The surface this nanobody covers is built mostly of beta strands, with aromatic and aliphatic side chains lying among polar ones and short loops connecting the strands. It belongs to a Robiginitalea protein annotated as nicotinic acid mononucleotide adenyltransferase, and the sequence here may be just one domain.

The target: MKRLILILLIVPGLMLAQQKRDAKLLEDENLIQAVYYHPNGEISQVGTFNLQGQLHGDWISYSENGEKLSMGSYLNGEKDGKWFFWDKGILREVDYEKNLIASVQEWKEGTRLAVNR

The starting nanobody: QVQLQESGGGLVQPGGSLRLSCAASGDIDGAFFTGWYRQAPGHQRELVAVKLEDDQELYTESVKGRFTISRDNARKMVYLQMNSLKPEDTAVYYCNAIEIDFEFIGPTSYTYWGQGTQVTVSS

Backbone model:
Amino acid sequence: MKRLILILLIVPGLMLAQQKRDAKLLEDENLIQAVYYHPNGEISQVGTFNLQGQLHGDWISYSENGEKLSMGSYLNGEKDGKWFFWDKGILREVDYEKNLIASVQEWKEGTRLAVNR
Amino acid sequence: QVQLQESGGGLVQPGGSLRLSCAASGDIDGAFFTGWYRQAPGHQRELVAVKLEDDQELYTESVKGRFTISRDNARKMVYLQMNSLKPEDTAVYYCNAIEIDFEFIGPTSYTYWGQGTQVTVSS
Repeated sequence: MKRLILILLIVPGLMLAQQKRDAKLLEDENLIQAVYYHPNGEISQVGTFNLQGQLHGDWISYSENGEKLSMGSYLNGEKDGKWFFWDKGILREVDYEKNLIASVQEWKEGTRLAVNR
Repeated sequence: QVQLQESGGGLVQPGGSLRLSCAASGDIDGAFFTGWYRQAPGHQRELVAVKLEDDQELYTESVKGRFTISRDNARKMVYLQMNSLKPEDTAVYYCNAIEIDFEFIGPTSYTYWGQGTQVTVSS
């Protein structure tokens, strides 16, 4: 009796698909700057950490084509202040306070859309 | 999950040496950097040393020239060589690991701490 043996595909490429990074210690500012890359070599994320390793300062993310996807700041690991997200022609502005959304505003082609909470 | 275990602490005379080890278990390969921190009774936890994967390191001023941080990424180990120890180095020493998760809404970081290892420097 011949049976098709389902071979579990072990995908070692998961380790090879890890995002590469460059990091630089900014001693005068007590920050660690980091740049992360897409698999195609384009920049994916740029930002800083404090010396405790928490997200801190300005962060920007990019698509594989170099388009901004998000931009905003962290304060000691928590989103703080105004954030911008770009998705399918819509700009979403989000005001954060300690990671909590305080307000949301959306725009399309310079025209304000309904406010989402 | 990431778990950290410090070891190598103990009682030592002034001028002596200790080597602390931090063993990591679980999926720590995504950790961006690892450092050593210490906390004396009645004080806040303070930075001792940070080491990036290259040769970039930072030490708090009071330990420069006496302490050396090193990493063995293959064994998932971080070390702190402490030479010329002084009574003011007495503290519980901790290592940390940071896990970063990238989301469309920006990254999220998680900090893991070990249980600590006591270093006591006394005459």

All structures and outcomes here come from a computational prediction of the interface, and none is measured. Residues are numbered sequentially along each chain, not by an antibody scheme. Each variant mutates the best nanobody so far, called the incumbent.

What does F32->L do in CDR1, where the phenylalanine rests against target R21? It is predicted to weaken binding. Leucine still reaches that arginine, but the nanobody shifts and its L52 loses target L25. In this pose, a flat ring may support the arrangement better than a branched side chain.

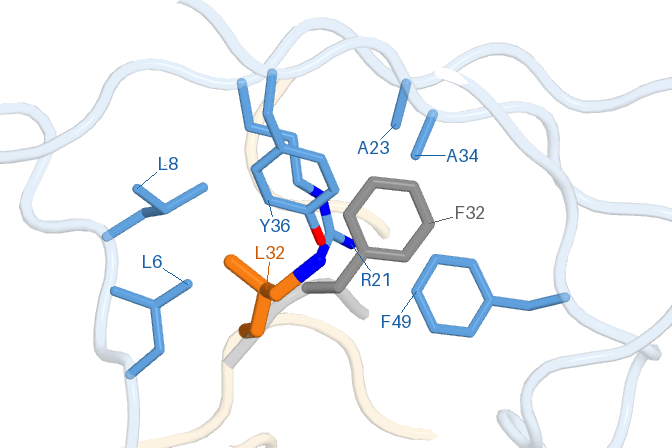
F32->L, with the old side chain in gray, the new one in orange, and target residues including R21, Y36 and F49 in blue. Dashes in these pictures mark polar contacts in a single prediction; only those that persist from model to model count as bonds in the text.

How about T108->I, at a CDR3 threonine that only grazes target L55? Predicted affinity is lower. Isoleucine finds no lasting partner, and CDR2 loses contacts with target L25 and E27. The local contacts do not explain that distant effect.

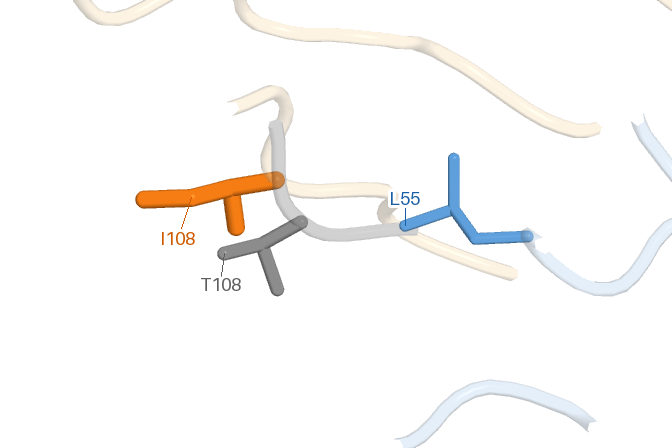
T108->I beside target L55.

Binder I98, in CDR3, lies against target G53, so what follows from I98->W? The mutation is expected to hurt. No reliable pose emerges, which leaves the new contacts unknown. A glycine allows a close approach, and there may be too little room for tryptophan.

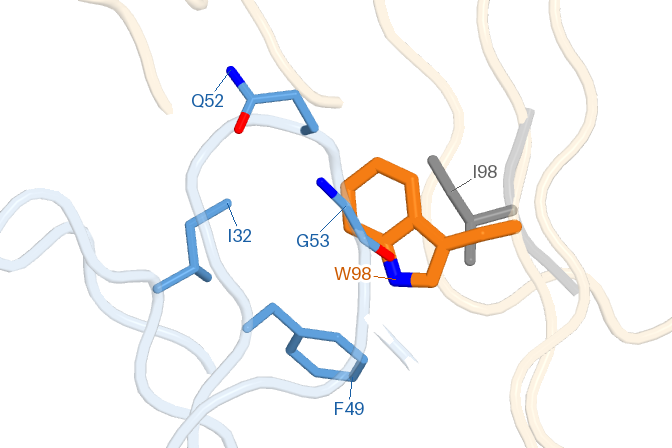
I98->W with target I32, F49, Q52 and G53.

What if G30->D, Q56->I, I105->Y and S109->T arrive together? Binder G30 has no stable contact, while Q56 hydrogen-bonds to the backbone of target A23 and L25 and touches K24. Binder I105 meets target F85 and makes a backbone hydrogen bond to target K79, and binder S109 sits on target L55.

The combination is predicted to strengthen binding and becomes the incumbent. In a shifted pose, D30 brushes target R21, I56 trades the hydrogen bonds for packing against target A23, and Y105 and T109 keep their predecessors' contacts. Binder F104 also reaches target D87. No single mutation can take the credit.

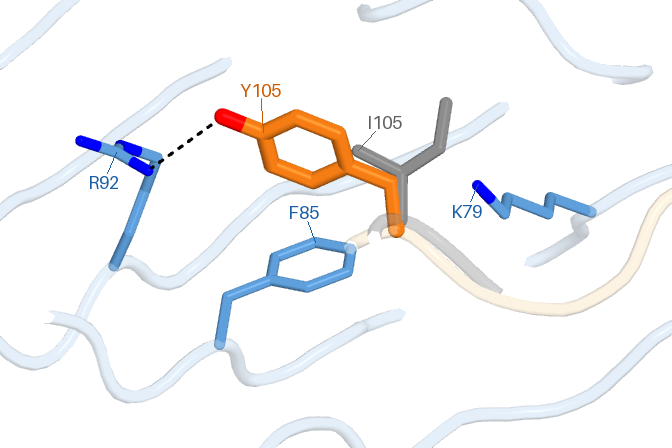
I105->Y with target K79, F85 and R92.

Does I98->V, which shortens the side chain over target G53, make a difference? Predicted affinity is about the same, so isoleucine stays. Valine keeps the contact, and binder N96 and W113 pick up target Q52. Either compact hydrophobic residue seems to fit.

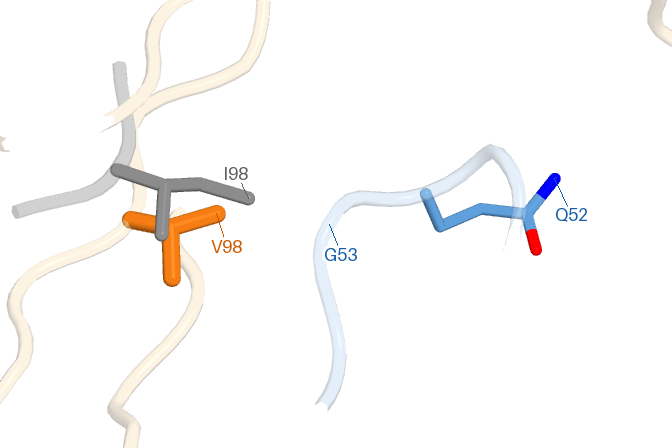
I98->V next to target Q52 and G53.

What comes of F102->W, where the CDR3 ring nestles against target Y36 and Q45? This variant is expected to hurt. Tryptophan retains both partners and adds target W59, so the contacts alone do not account for the loss. The larger ring may fit less comfortably even while touching more.

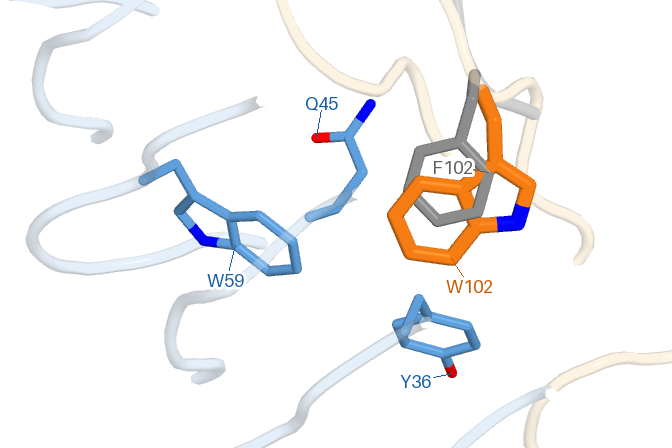
F102->W among target Y36, Q45 and W59.

Binder F32 now leans on target F49, so how does F32->D fare? Predicted binding is essentially unchanged, and the incumbent stands. Aspartate forms a salt bridge and a backbone hydrogen bond with target R21, which plausibly compensate for the missing ring.

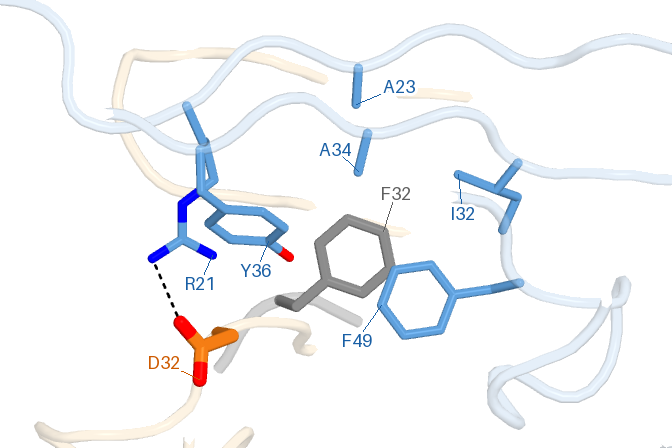
F32->D with nearby target residues including R21, Y36 and F49.

What is the effect of L58->H, at a CDR2 leucine touching target L25? Predicted affinity is higher, and the mutation is carried forward. The pose adjusts, with histidine against target L51 and binder I56 reaching target K24, while binder F32 leaves target F49. The benefit may come from reseating CDR2 as a whole.

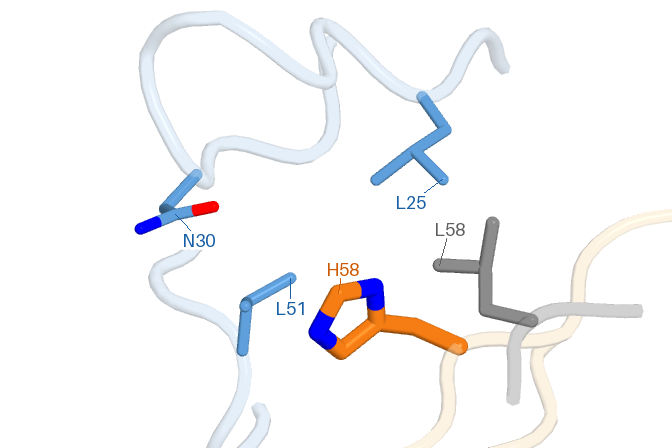
L58->H with target L25, N30 and L51.

In CDR3, F104 presses against target D87. What happens with F104->R? It is predicted to strengthen binding, giving a new incumbent. Arginine lies along target L69 and makes a backbone hydrogen bond to target S61. As the pose moves, binder F32 gains target Y36 and F49 and binder F102 gains target W59, although hydrogen bonds to target K79 and Y74 disappear. A long, positive side chain may suit a region bordered by the target's acidic E64 and D87.

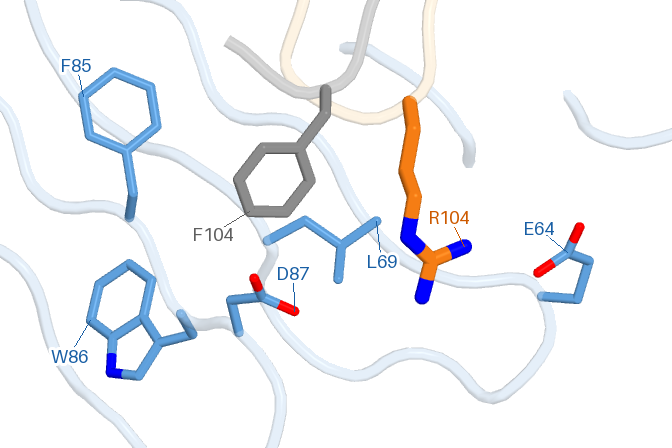
F104->R with target E64, L69, F85, W86 and D87.

With binder F32 now against target Y36 and F49, what does F32->L do in this setting? Predicted affinity holds roughly level, and phenylalanine stays. Leucine keeps only target F49. The same mutation was unfavorable in the starting design, so its cost appears to depend on the surrounding pose.

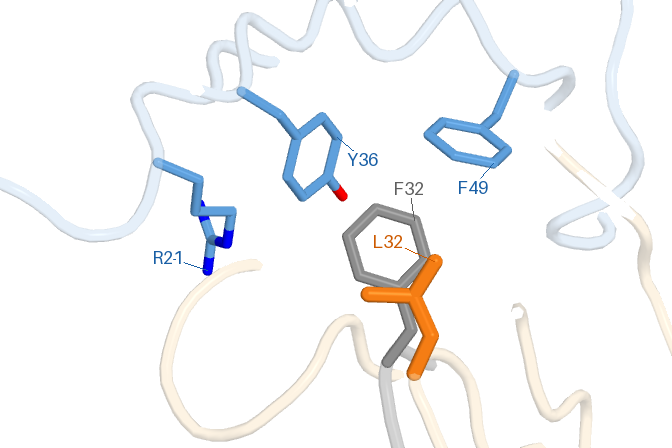
F32->L with target R21, Y36 and F49.

How does P107->A play out, given that this CDR3 proline contacts target L55 and W59? It is expected to neither help nor hurt, and is not kept. Alanine holds on to target L55 alone, while binder G106 gains a backbone hydrogen bond to target Q45. That bond may offset the reduced packing.

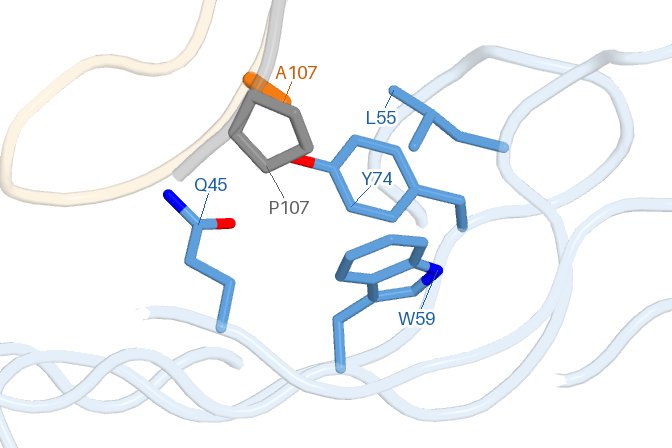
P107->A with target Q45, L55, W59 and Y74.

And F32->Y, which adds a hydroxyl to the ring touching target Y36 and F49? Predicted binding is much the same, leaving the incumbent in place. Tyrosine preserves both contacts and hydrogen-bonds to target Y36. The new bond may only repay the cost of taking the hydroxyl out of water.

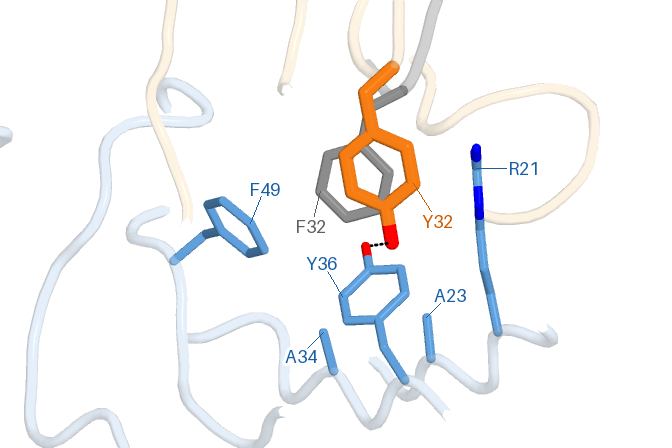
F32->Y with target R21, A23, A34, Y36 and F49.

What do D55->E, I100->S, R104->K and G106->K do as a set? Binder D55 forms a salt bridge with target R21, and I100 rests on target F49. Binder R104 engages target S61 and L69, while G106 skims target Q45, S61 and S70.

Predicted affinity is far lower, and the set is dropped. The pose changes, leaving E55 and K104 without stable partners. S100 hydrogen-bonds to target Y36, and K106 makes a backbone hydrogen bond to target Q45. These gains probably fail to replace the lost packing, but the blame cannot be assigned to one mutation.

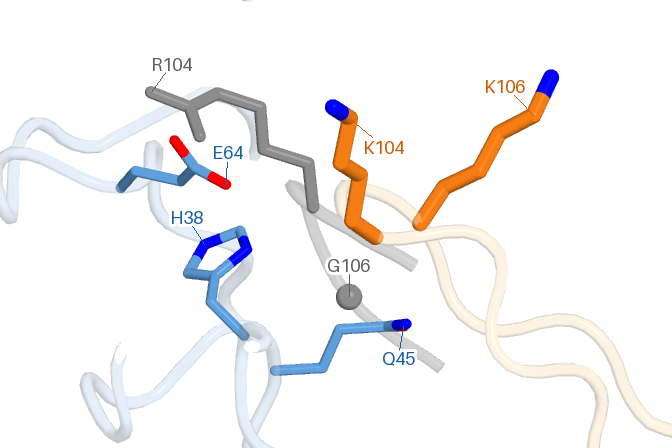
R104->K and G106->K with target H38, Q45 and E64, the old binder overlaid on the new pose.

Binder F33 spans target I32, F49 and G53. What does F33->K change? It is predicted to weaken binding. Of those partners, lysine retains only the glycine. A flexible, charged side chain is probably a poor substitute for a ring on this hydrophobic patch.

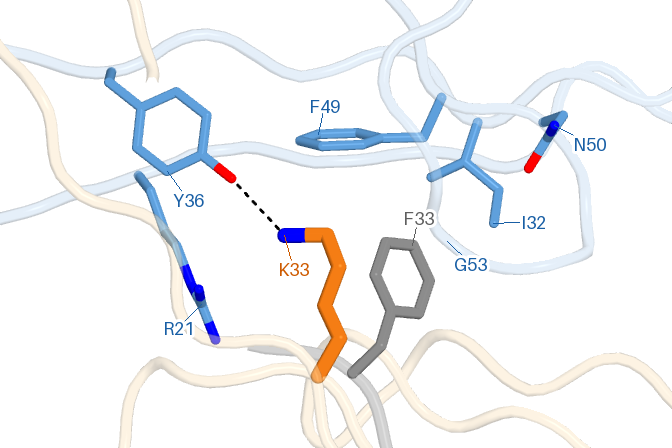
F33->K with target residues including I32, F49 and G53.

What about combining D29->S, F33->G, I98->V and I100->F? Binder D29 has no regular partner, F33 covers that same hydrophobic patch, I98 touches target G53, and I100 touches target F49.

This variant is expected to hurt badly. The nanobody shifts, and its S29, G33 and V98 make no lasting contacts, although F100 reaches target F49 and L55. Losing the F33 ring is a reasonable suspect given the lysine result, but this variant does not isolate it.

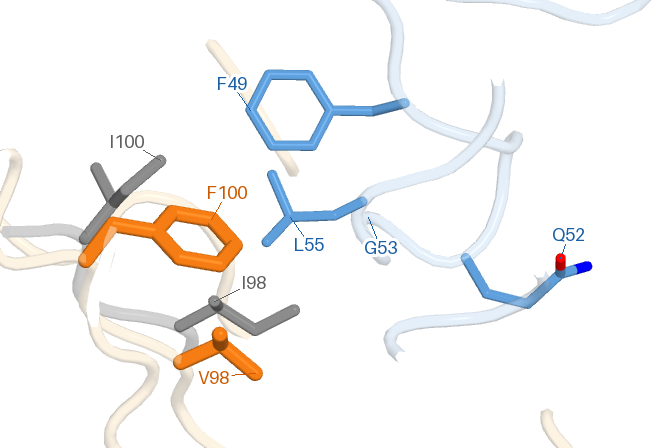
I100->F and I98->V with target F49, Q52, G53 and L55.

In CDR2, L52 currently sits against target R21, so where does L52->V lead? The mutation is expected to help, and it joins the incumbent. Valine contacts target I32, while binder F32 gains target A23 and A34 and gives up target Y36. The shorter side chain may let that ring settle closer to the strands.

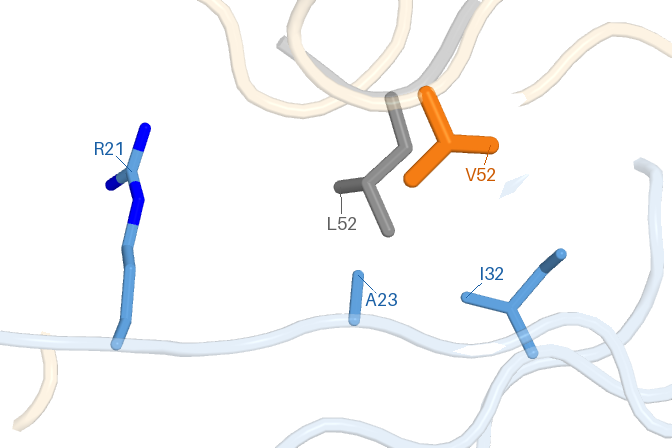
L52->V with target R21, A23 and I32.

What results from F102->L, replacing the ring that meets target Y36, Q45 and W59? Predicted affinity hardly moves, so phenylalanine is retained. Leucine loses target W59 but keeps the other partners, and binder I100 picks up target Y36. Together with the tryptophan result, this suggests that fit matters more here than aromatic area.

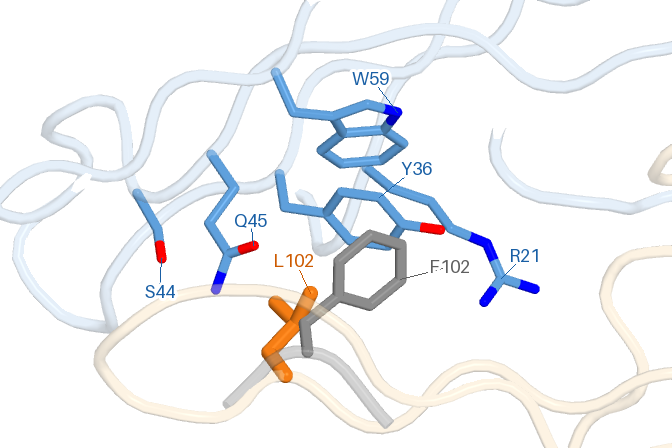
F102->L with target residues including Y36, Q45 and W59.

The best design overall carries G30->D, L52->V, Q56->I, L58->H, F104->R, I105->Y and S109->T. Its predicted affinity is far higher than that of the starting nanobody, and its interface is modelled with confidence.

Its sequence: QVQLQESGGGLVQPGGSLRLSCAASGDIDDAFFTGWYRQAPGHQRELVAVKVEDDIEHYTESVKGRFTISRDNARKMVYLQMNSLKPEDTAVYYCNAIEIDFERYGPTTYTYWGQGTQVTVSS

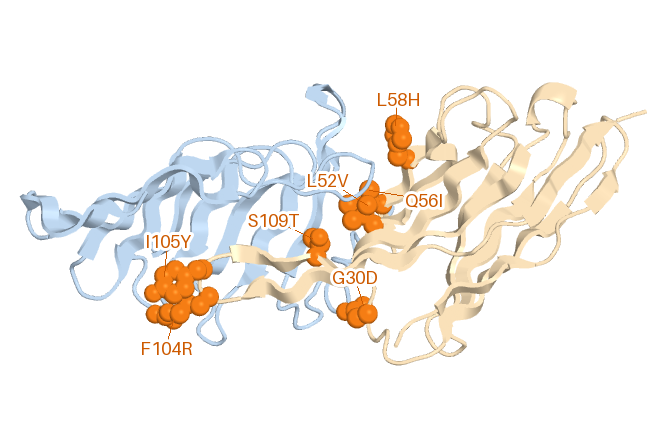
The whole final complex, with the target in pale blue, the binder in pale orange, and side chains that differ from the start as orange spheres.

For this target, the predictions favor a hydrophobic center, with binder F33 over target I32, F49 and G53, a compact isoleucine or valine at binder position 98, and binder I100 on target F49. Binder position 102 takes phenylalanine or leucine against target Y36 and Q45. Phenylalanine is a sound choice at binder position 32, though later poses tolerate leucine, tyrosine or aspartate.

Around that center, they favor valine at 52 and histidine at 58 in CDR2, alongside a salt bridge from binder E53 to target R21. In CDR3, they prefer arginine to phenylalanine at 104, where it ends up packed on target L69 and paired with target E64. Binder Y105 hydrogen-bonds to target S70 and D87, and binder P107 and T109 cover target L55, with alanine also tolerated at 107.

The predictions argue against tryptophan at binder positions 98 and 102, isoleucine at 108, and giving up the ring at 33. They also give little reason to chase extra contacts for their own sake, since a side chain that touches more of this target does not always raise predicted affinity.